# Designing an antibody Fv against ribosomal protein eL13

An arginine on one of the target's helices, met by two antibody glutamates, is the landmark of this site. The target is the large ribosomal subunit protein eL13 from a Candidatus Bathyarchaeota archaeon. Every structure here, and every gain, loss or tie, is a computational estimate rather than a measurement.

Target sequence: MSKAEAPKPIVSRRIGASFKTRIGRGFSIEELREVGLSVTEARKLGIYVDERRKSKHPENVEALKSWLKNTIKKA

Starting Fv: VH: QVQLVQSGAEVKKPGASVKVSCKASGYDFDFANIHWVRQAPGQGLEWMGEIKPLLRTANYNEKFNTRVTMTRDTSTSTVYMELSSLRSEDTAVYYCVLQYYDDLTGLTFYWGQGTTVTVSS VL: DIQLTQSPSFLSASVGDRVTITCSASTSDDFVEWYQQKPGKAPKLLIYTASNLQSGVPSRFSGSGSGTEFTLTISSLQPEDFATYYCHQEYDNSWTFGQGTKLEIK

Folding the sequences together gives this model.
């Protein structure tokens, strides 16, 4: 079965005195935790997980919450 | 701001059932994953299970799997834990617990006030 | 079969002492919390995710460890620290509690 594709997170990198954002490979465990998902549950839902990331971005959490509500609750 | 309010104390006979409610406020109920933890008099904390409103799933401790049911009512922002075939060993304080994340203060757990269930013959 | 073993189960110490409570997990995971519970009250969170001090908790409390071994330390015991302490691990949709450590102040 096909499912709506989950969003990809943003990540930050320090470059000198500034930060630059890029599309990351997966959400951090801390971001998943804030939306109440285990790694296992996230992967079953097709959410990309990067267990090595330790950062948490509010934008990523909000993107996950929106996607979950629109994809899971409405399904 | 976040509050968990539980139903009142219950006295039951062996073989009966009890249904404890937990009303969550101040938080998005879809993401209000609620755990149930009990504590018998003089004993430690024992996890009974968890309900995830958005996923419509519940995960039960195997010890209670045949006797516990957790349900939700989104319209009232309330979760329920029902324990059937009560025994005297089920005498305990039953807590609902919300895992909450605050960007400023970090992870925390909001505990309901507890519901005392007494099972006696 | 997930287990979380606390040590010691009972501890008696004097005001000003350094106290250490350990928690050994059967599953390697750093999502370990420490709680303080006083009689008649719900548990209060002290430390989350092994080492993070919860807001409003005195700095004499600290947590350390990773993987399967975790430690709660009270650097200078105060009279109000008389309580029972629990470790708690979150793993794969499940919670496990240690059996508790009752701390009495001499």
């Amino acid at each position: 079965m096909s499912k709506a594709e989950a969003p990809k997170p943003i990540v930050s990198r320090r470059i000198g005195a500034s930060f630059k954002t890029r599309i990351g490979r997966g959400f951090s465990i801390e971001e998943l935790r804030e939306v109440g998902l285990s790694v296992t549950e996230a992967r079953k839902l097709g959410i990309y997980v990067d267990e090595r990331r330790k950062s948490k971005h509010p934008e990523n959490v909000e993107a996950l919450k929106s996607w979950l509500k629109n994809t899971i609750k409405k399904a | 701001q976040v509050q968990l309010v539980q139903s009142g104390a219950e006295v039951k006979k062996p073989g009966a059932s009890v249904k404890v409610s937990c009303k969550a406020s101040g938080y998005d109920f879809d993401f209000a994953n609620i755990h149930w933890v009990r504590q018998a008099p003089g004993q430690g904390l024992e996890w009974m299970g968890e309900i995830k409103p958005l996923l419509r799933t519940a995960n039960y401790n195997e010890k209670f799997n045949t006797r516990v049911t957790m349900t939700r009512d989104t319209s009232t922002s309330t979760v329920y834990m029902e324990l059937s075939s009560l025994r005297s060993e089920d005498t305990a304080v039953y807590y609902c617990v919300l895992q909450y994340y605050d960007d400023l203060t970090g992870l925390t757990f909001y505990w309901g006030q507890g519901t005392t269930v007494t099972v006696s013959s | 079969d997930i287990q979380l073993t606390q040590s010691p189960s009972f501890l008696s110490a004097s005001v000003g002492d350094r106290v250490t409570i350990t928690c050994s997990a059967s599953t390697s995971d750093d999502f370990v919390e420490w709680y303080q519970q006083k009689p008649g009250k719900a548990p209060k969170l002290l430390i989350y995710t092994a080492s993070n001090l919860q807001s409003g908790v005195p700095s004499r409390f600290s947590g350390s460890g990773s993987g399967t071994e975790f430690t709660l330390t009270i650097s200078s015991l105060q009279p109000e620290d008389f309580a029972t302490y629990y470790c708690h691990q979150e793993y794969d949709n499940s919670w496990t509690f240690g059996q508790g450590t009752k701390l009495e102040i001499k």

Numbering runs sequentially along each chain. The arginine is target Arg33; nearby lie a loop from Gly36 to Ser38 and a helical stretch from Lys65 to Ile72. Each mutant is built on the template, the best design so far, and compared with it.

## CDR-H2 and the light-chain acids

Heavy-chain L55E is computed to be strongly negative for binding. Leu55 only grazes target Leu37, Glu41, Leu45 and Ile72, and the mutant yields no reliable pose. A carboxylate probably fits badly among hydrophobic side chains and beside another acid.

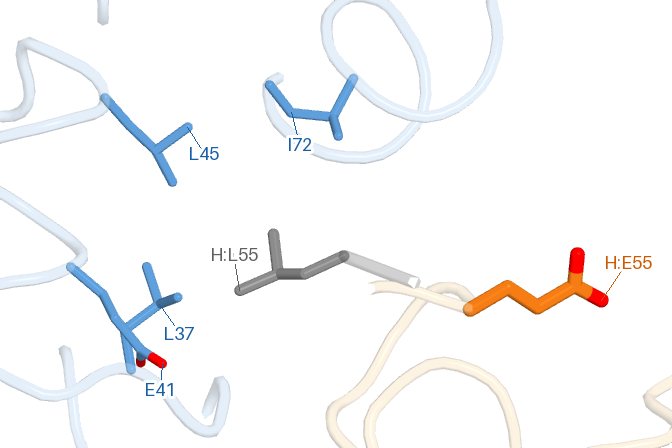
Heavy-chain L55E laid onto the template's pose near target Leu37, Glu41, Leu45 and Ile72, with the old side chain gray, the new one orange and target residues blue. In every panel, a dashed line is a polar contact in that particular model; the discussion ignores those that don't recur across predictions.

In the modelled complex, the light-chain D92Y mutant binds less favorably than the template. Asp92 in CDR-L3 hydrogen-bonds to target Thr40, whereas tyrosine finds no stable contact. A small acceptor seems to suit this polar spot better than a ring.

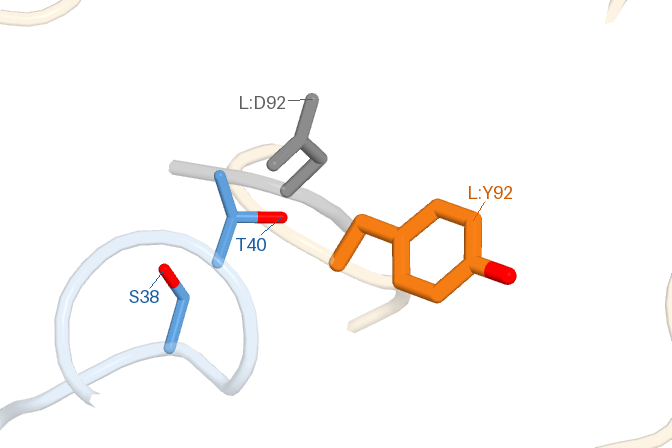
Light-chain D92Y with target Ser38 and Thr40.

The light-chain E33W mutant is predicted to bind worse. Tryptophan gives up the CDR-L1 glutamate's salt bridge to target Arg33 and forms nothing lasting. Light-chain Thr49 also loses its hydrogen bond to Arg33, and light-chain Phe31 leaves target Ile29, suggesting that the bulk disturbs the whole cluster.

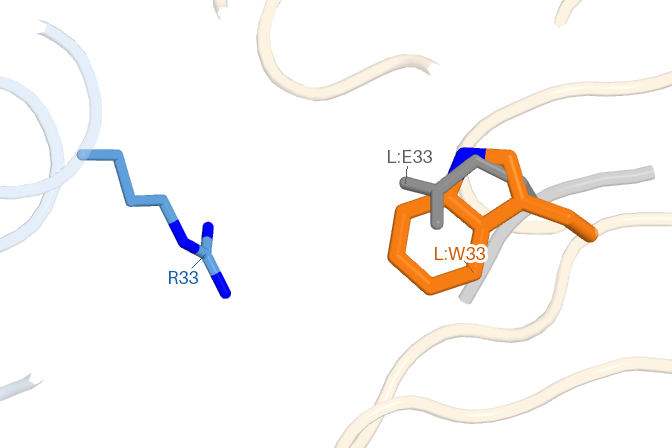
Light-chain E33W with target Arg33.

Heavy-chain K52D is expected to make the Fv a far weaker binder. Lys52 hydrogen-bonds to the backbone of target Gly36 and lies against Glu41 in a salt bridge; the mutant has no dependable pose. Aspartate cannot donate that hydrogen bond and would likely repel Glu41.

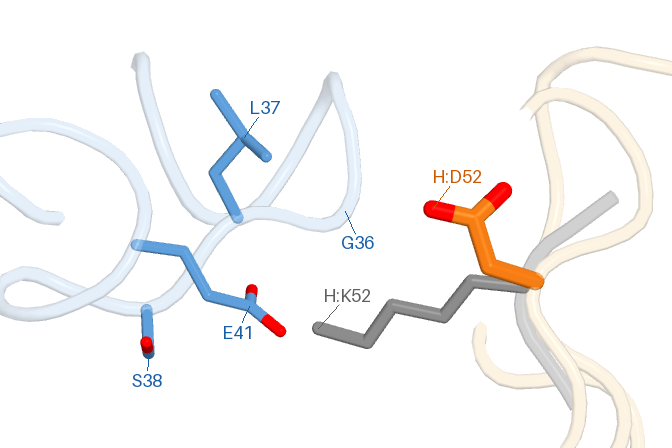
Heavy-chain K52D laid onto the template's pose near target Gly36, Leu37, Ser38 and Glu41.

## The target's lysines and Glu41

With heavy-chain D30N, predicted binding falls. Asp30 in CDR-H1 rests against target Lys69 and Lys73, forming salt bridges with both. Asparagine holds neither, although heavy-chain Leu55 gains contact with target Leu37. Since the two side chains are nearly the same shape, charge is probably what matters.

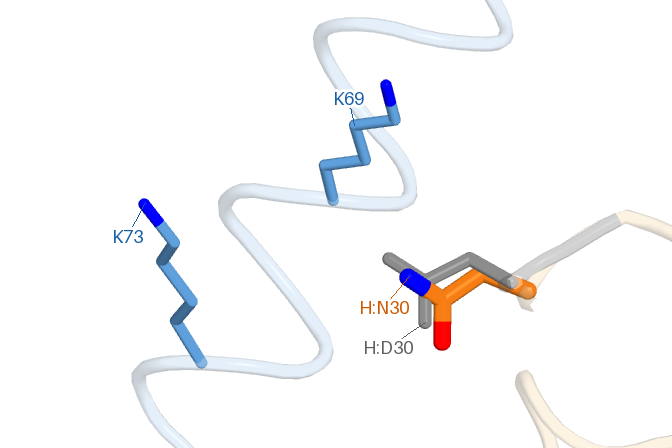
Heavy-chain D30N with target Lys69 and Lys73.

Light-chain N93L is computed to be about flat for binding. Asn93 sits against target Glu41; leucine does the same and also reaches Ser38. Extra hydrophobic contact with polar partners apparently buys little, and the template stays.

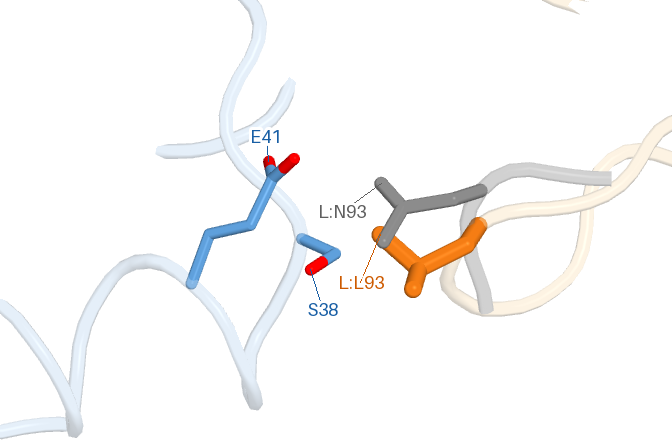
Light-chain N93L with target Ser38 and Glu41.

Modelled with both heavy-chain T57I and light-chain F31L, the Fv binds more favorably. Ile57 brushes target Glu41, where threonine had no steady contact, and Leu31 covers target Ile29 and Arg33 as phenylalanine did. Heavy-chain Leu55 settles against target Leu37 and Glu41, heavy-chain Leu107 meets Arg33, and heavy-chain Asp103 no longer crowds the like-charged target Glu34. Neither edit can be credited alone, and both enter the template.

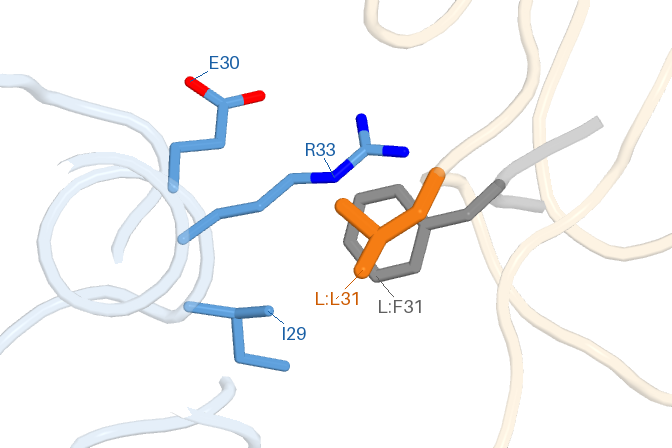
Light-chain F31L with target Ile29, Glu30 and Arg33.

## Around target Arg33 and Gly36

The heavy-chain L107W mutant binds worse in the prediction. Leu107 in CDR-H3 lies on target Arg33. Tryptophan keeps that contact and adds Glu34, but light-chain Thr49 comes away from target Glu30. The larger ring may displace its neighbours.

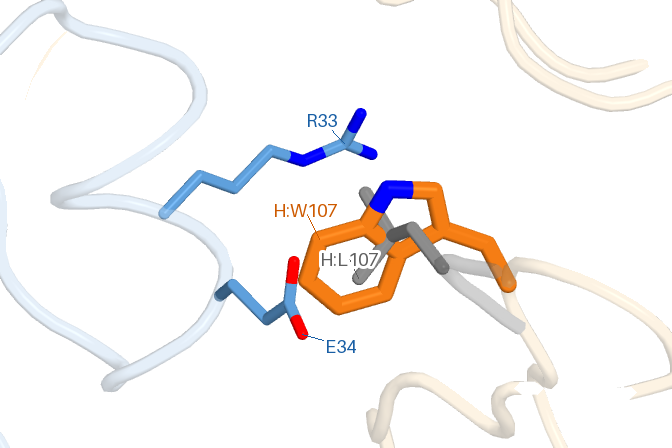
Heavy-chain L107W with target Arg33 and Glu34.

Light-chain L31Q is predicted to leave the Fv less potent at binding. Glutamine stays against target Arg33 and gains a hydrogen bond to it, but abandons Ile29. Heavy-chain Leu55 also slips off target Leu37 and Glu41. Leucine and phenylalanine both reach Ile29, so hydrophobic cover seems worth more here than the new bond.

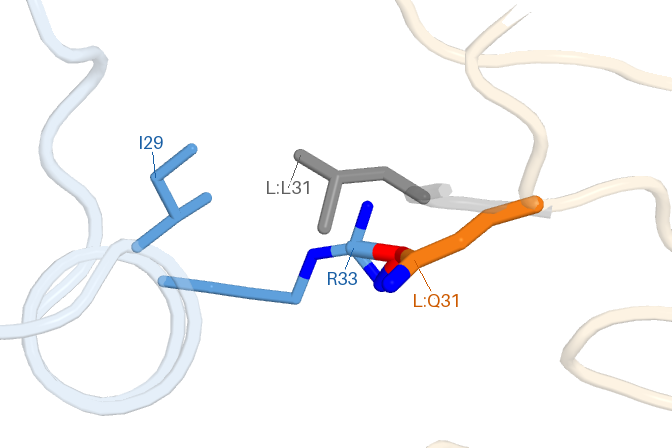
Light-chain L31Q with target Ile29 and Arg33.

With heavy-chain N33L, the Fv is expected to bind much less tightly. Asn33 in CDR-H1 hydrogen-bonds to the backbone of target Gly36, which a leucine side chain cannot do. New contacts between heavy-chain Tyr101 and target Lys56 do not compensate. Together with K52D, this suggests that the Gly36 backbone is an anchoring point.

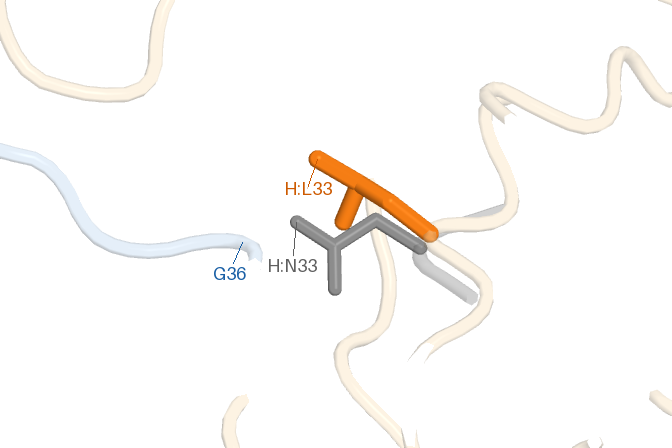
Heavy-chain N33L with target Gly36.

## Polar residues of the target's loops

Light-chain Y48V is computed to be negative for binding. Neither side chain at this framework position makes steady contact with the target, yet light-chain Asp30 loses a salt bridge to target Lys54. The tyrosine may support the nearby loops, though the contacts do not establish that.

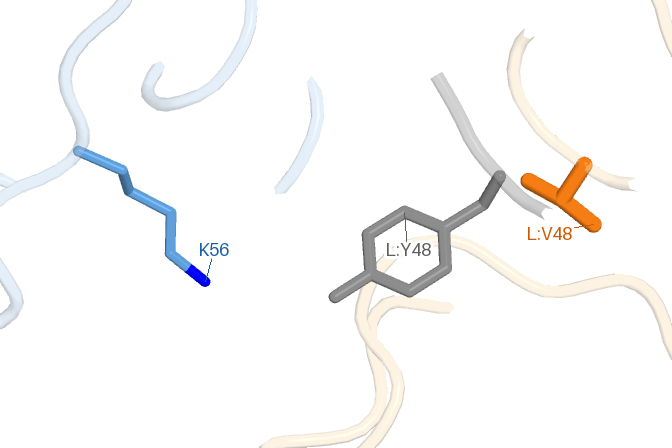
Light-chain Y48V with target Lys56.

In the modelled complex, heavy-chain Y101F binds about as favorably as the template. Both rings rest on target Glu34, and phenylalanine also touches Lys56. The hydroxyl appears dispensable in this CDR-H3 position, but with no clear gain, tyrosine stays.

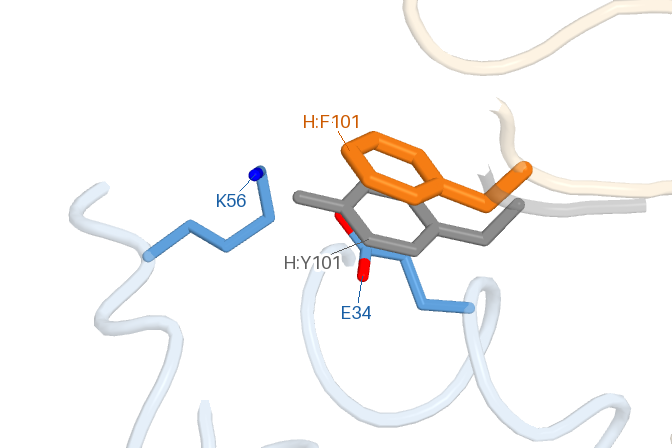
Heavy-chain Y101F with target Glu34 and Lys56.

The light-chain D92P mutant is predicted to bind worse. In this template Asp92 only skims target Thr40, and proline skims Ser38 instead. Light-chain Leu31 and Thr49 lose their contacts with target Ile29 and Glu30, respectively. Proline lacks a side-chain acceptor, and its rigid backbone may also shift CDR-L3.

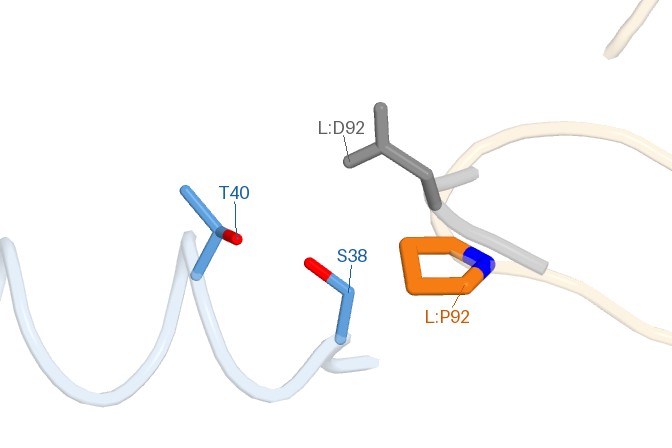
Light-chain D92P with target Ser38 and Thr40.

## The heavy-chain loops

Heavy-chain D28A is expected to make the Fv a stronger binder. Asp28 in CDR-H1 forms a salt bridge with target Lys69, while alanine has no stable contact. Elsewhere, light-chain Asp92 gains hydrogen bonds to target Ser38 and the Thr40 backbone, and light-chain Asn93 loses one to Glu41. The local contacts do not explain the gain, though the bridge may have been redundant beside heavy-chain Asp30. Ala28 joins the template.

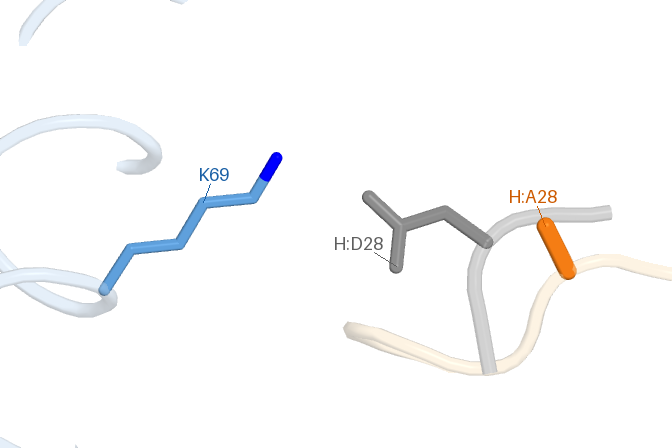
Heavy-chain D28A with target Lys69.

With heavy-chain Q99E, predicted binding drops sharply. Gln99 in CDR-H3 makes only glancing contact with target Arg33, and the mutant gives no trustworthy pose. An acid near an arginine looks attractive, but light-chain Glu33 and Glu90 already serve it, so another may overload the area with negative charge.

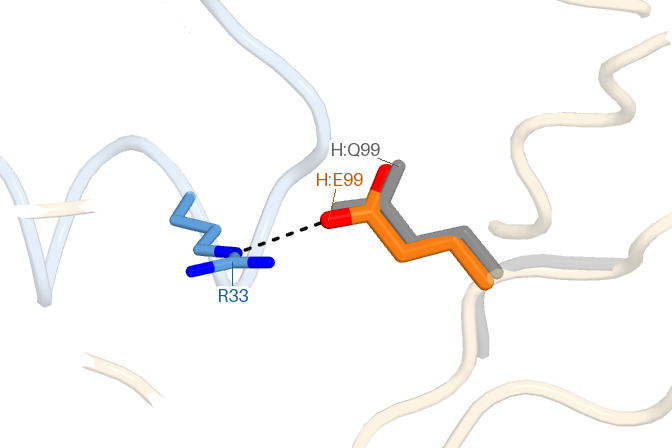
Heavy-chain Q99E with target Arg33.

Heavy-chain L55Y is computed to be positive for binding. Leucine contacts target Leu37 and Glu41, whereas tyrosine spreads across Val35, Leu37, Leu45, Leu68 and Ile72 and hydrogen-bonds to the Val35 backbone. Heavy-chain Ile57 now rests on target Glu41, and heavy-chain Leu54 loses target Leu68. The ring seems to fill a hydrophobic hollow that leucine underfills and glutamate suits poorly. Tyr55 is carried forward.

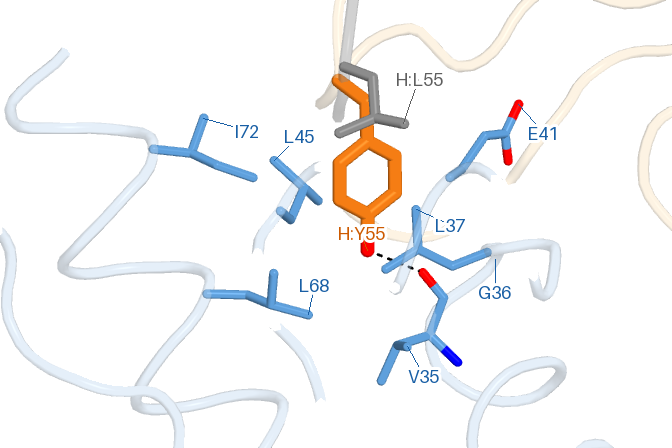
Heavy-chain L55Y with target Val35, Gly36, Leu37, Glu41, Leu45, Leu68 and Ile72.

Modelled on that template, the heavy-chain L54F mutant binds more favorably. Leu54 reaches only target Ile72, while phenylalanine covers Leu68, Lys69 and Ile72, and heavy-chain Asp30 closes in on Lys69. The broader ring probably extends the hydrophobic seal beside Tyr55, and it is kept.

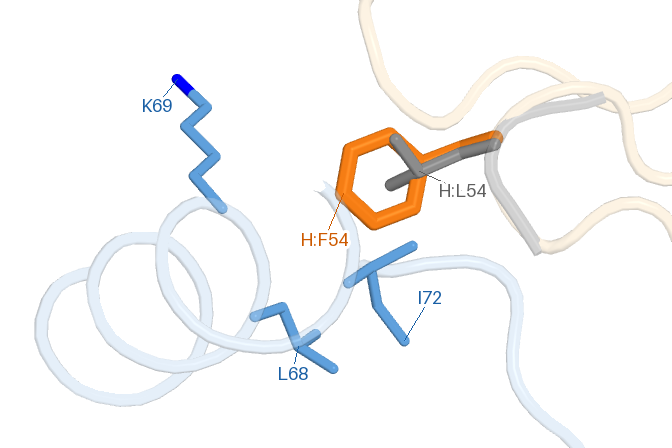
Heavy-chain L54F with target Leu68, Lys69 and Ile72.

## What the target wants

The best design carries heavy-chain D28A, L54F, L55Y and T57I with light-chain F31L. It is predicted to bind far better than the starting Fv, and its interface is modelled with confidence.

Final Fv: VH: QVQLVQSGAEVKKPGASVKVSCKASGYAFDFANIHWVRQAPGQGLEWMGEIKPFYRIANYNEKFNTRVTMTRDTSTSTVYMELSSLRSEDTAVYYCVLQYYDDLTGLTFYWGQGTTVTVSS VL: DIQLTQSPSFLSASVGDRVTITCSASTSDDLVEWYQQKPGKAPKLLIYTASNLQSGVPSRFSGSGSGTEFTLTISSLQPEDFATYYCHQEYDNSWTFGQGTKLEIK

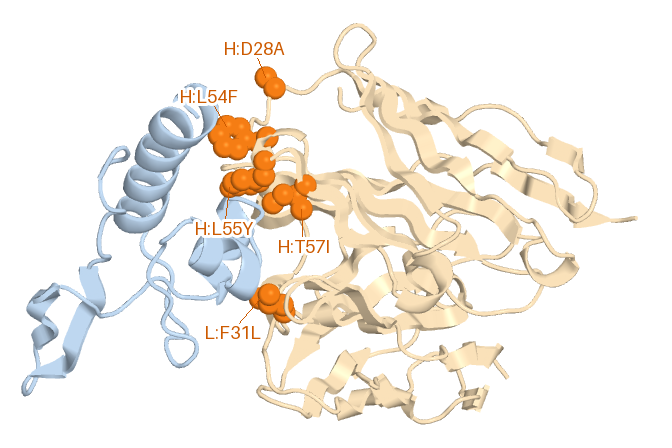
The whole final complex, with the target pale blue, the binder pale orange and side chains that differ from the start as orange spheres.

The predictions favor aromatic side chains at heavy-chain positions 54 and 55, over the hydrophobic patch around target Leu37, Leu45, Leu68 and Ile72. Beside them, they favor hydrogen-bond donors for the target's Gly36 backbone: heavy-chain Asn33 and Lys52, the latter also pairing with target Glu41. Target Lys69 is best met by an acid at heavy-chain position 30, while position 28 does better as alanine.

For target Arg33, the favored setting is light-chain Glu33 and Glu90, flanked by leucines at light-chain position 31 and heavy-chain position 107. Light-chain Asp92 suits target Ser38 and Thr40, and framework light-chain Tyr48 is worth keeping. Light-chain position 93 tolerates leucine, and heavy-chain position 101 tolerates phenylalanine.

The predictions argue against acids at heavy-chain positions 52, 55 and 99, against removing the donor at heavy-chain position 33, and against tryptophan or an added polar group at the positions tested around target Arg33.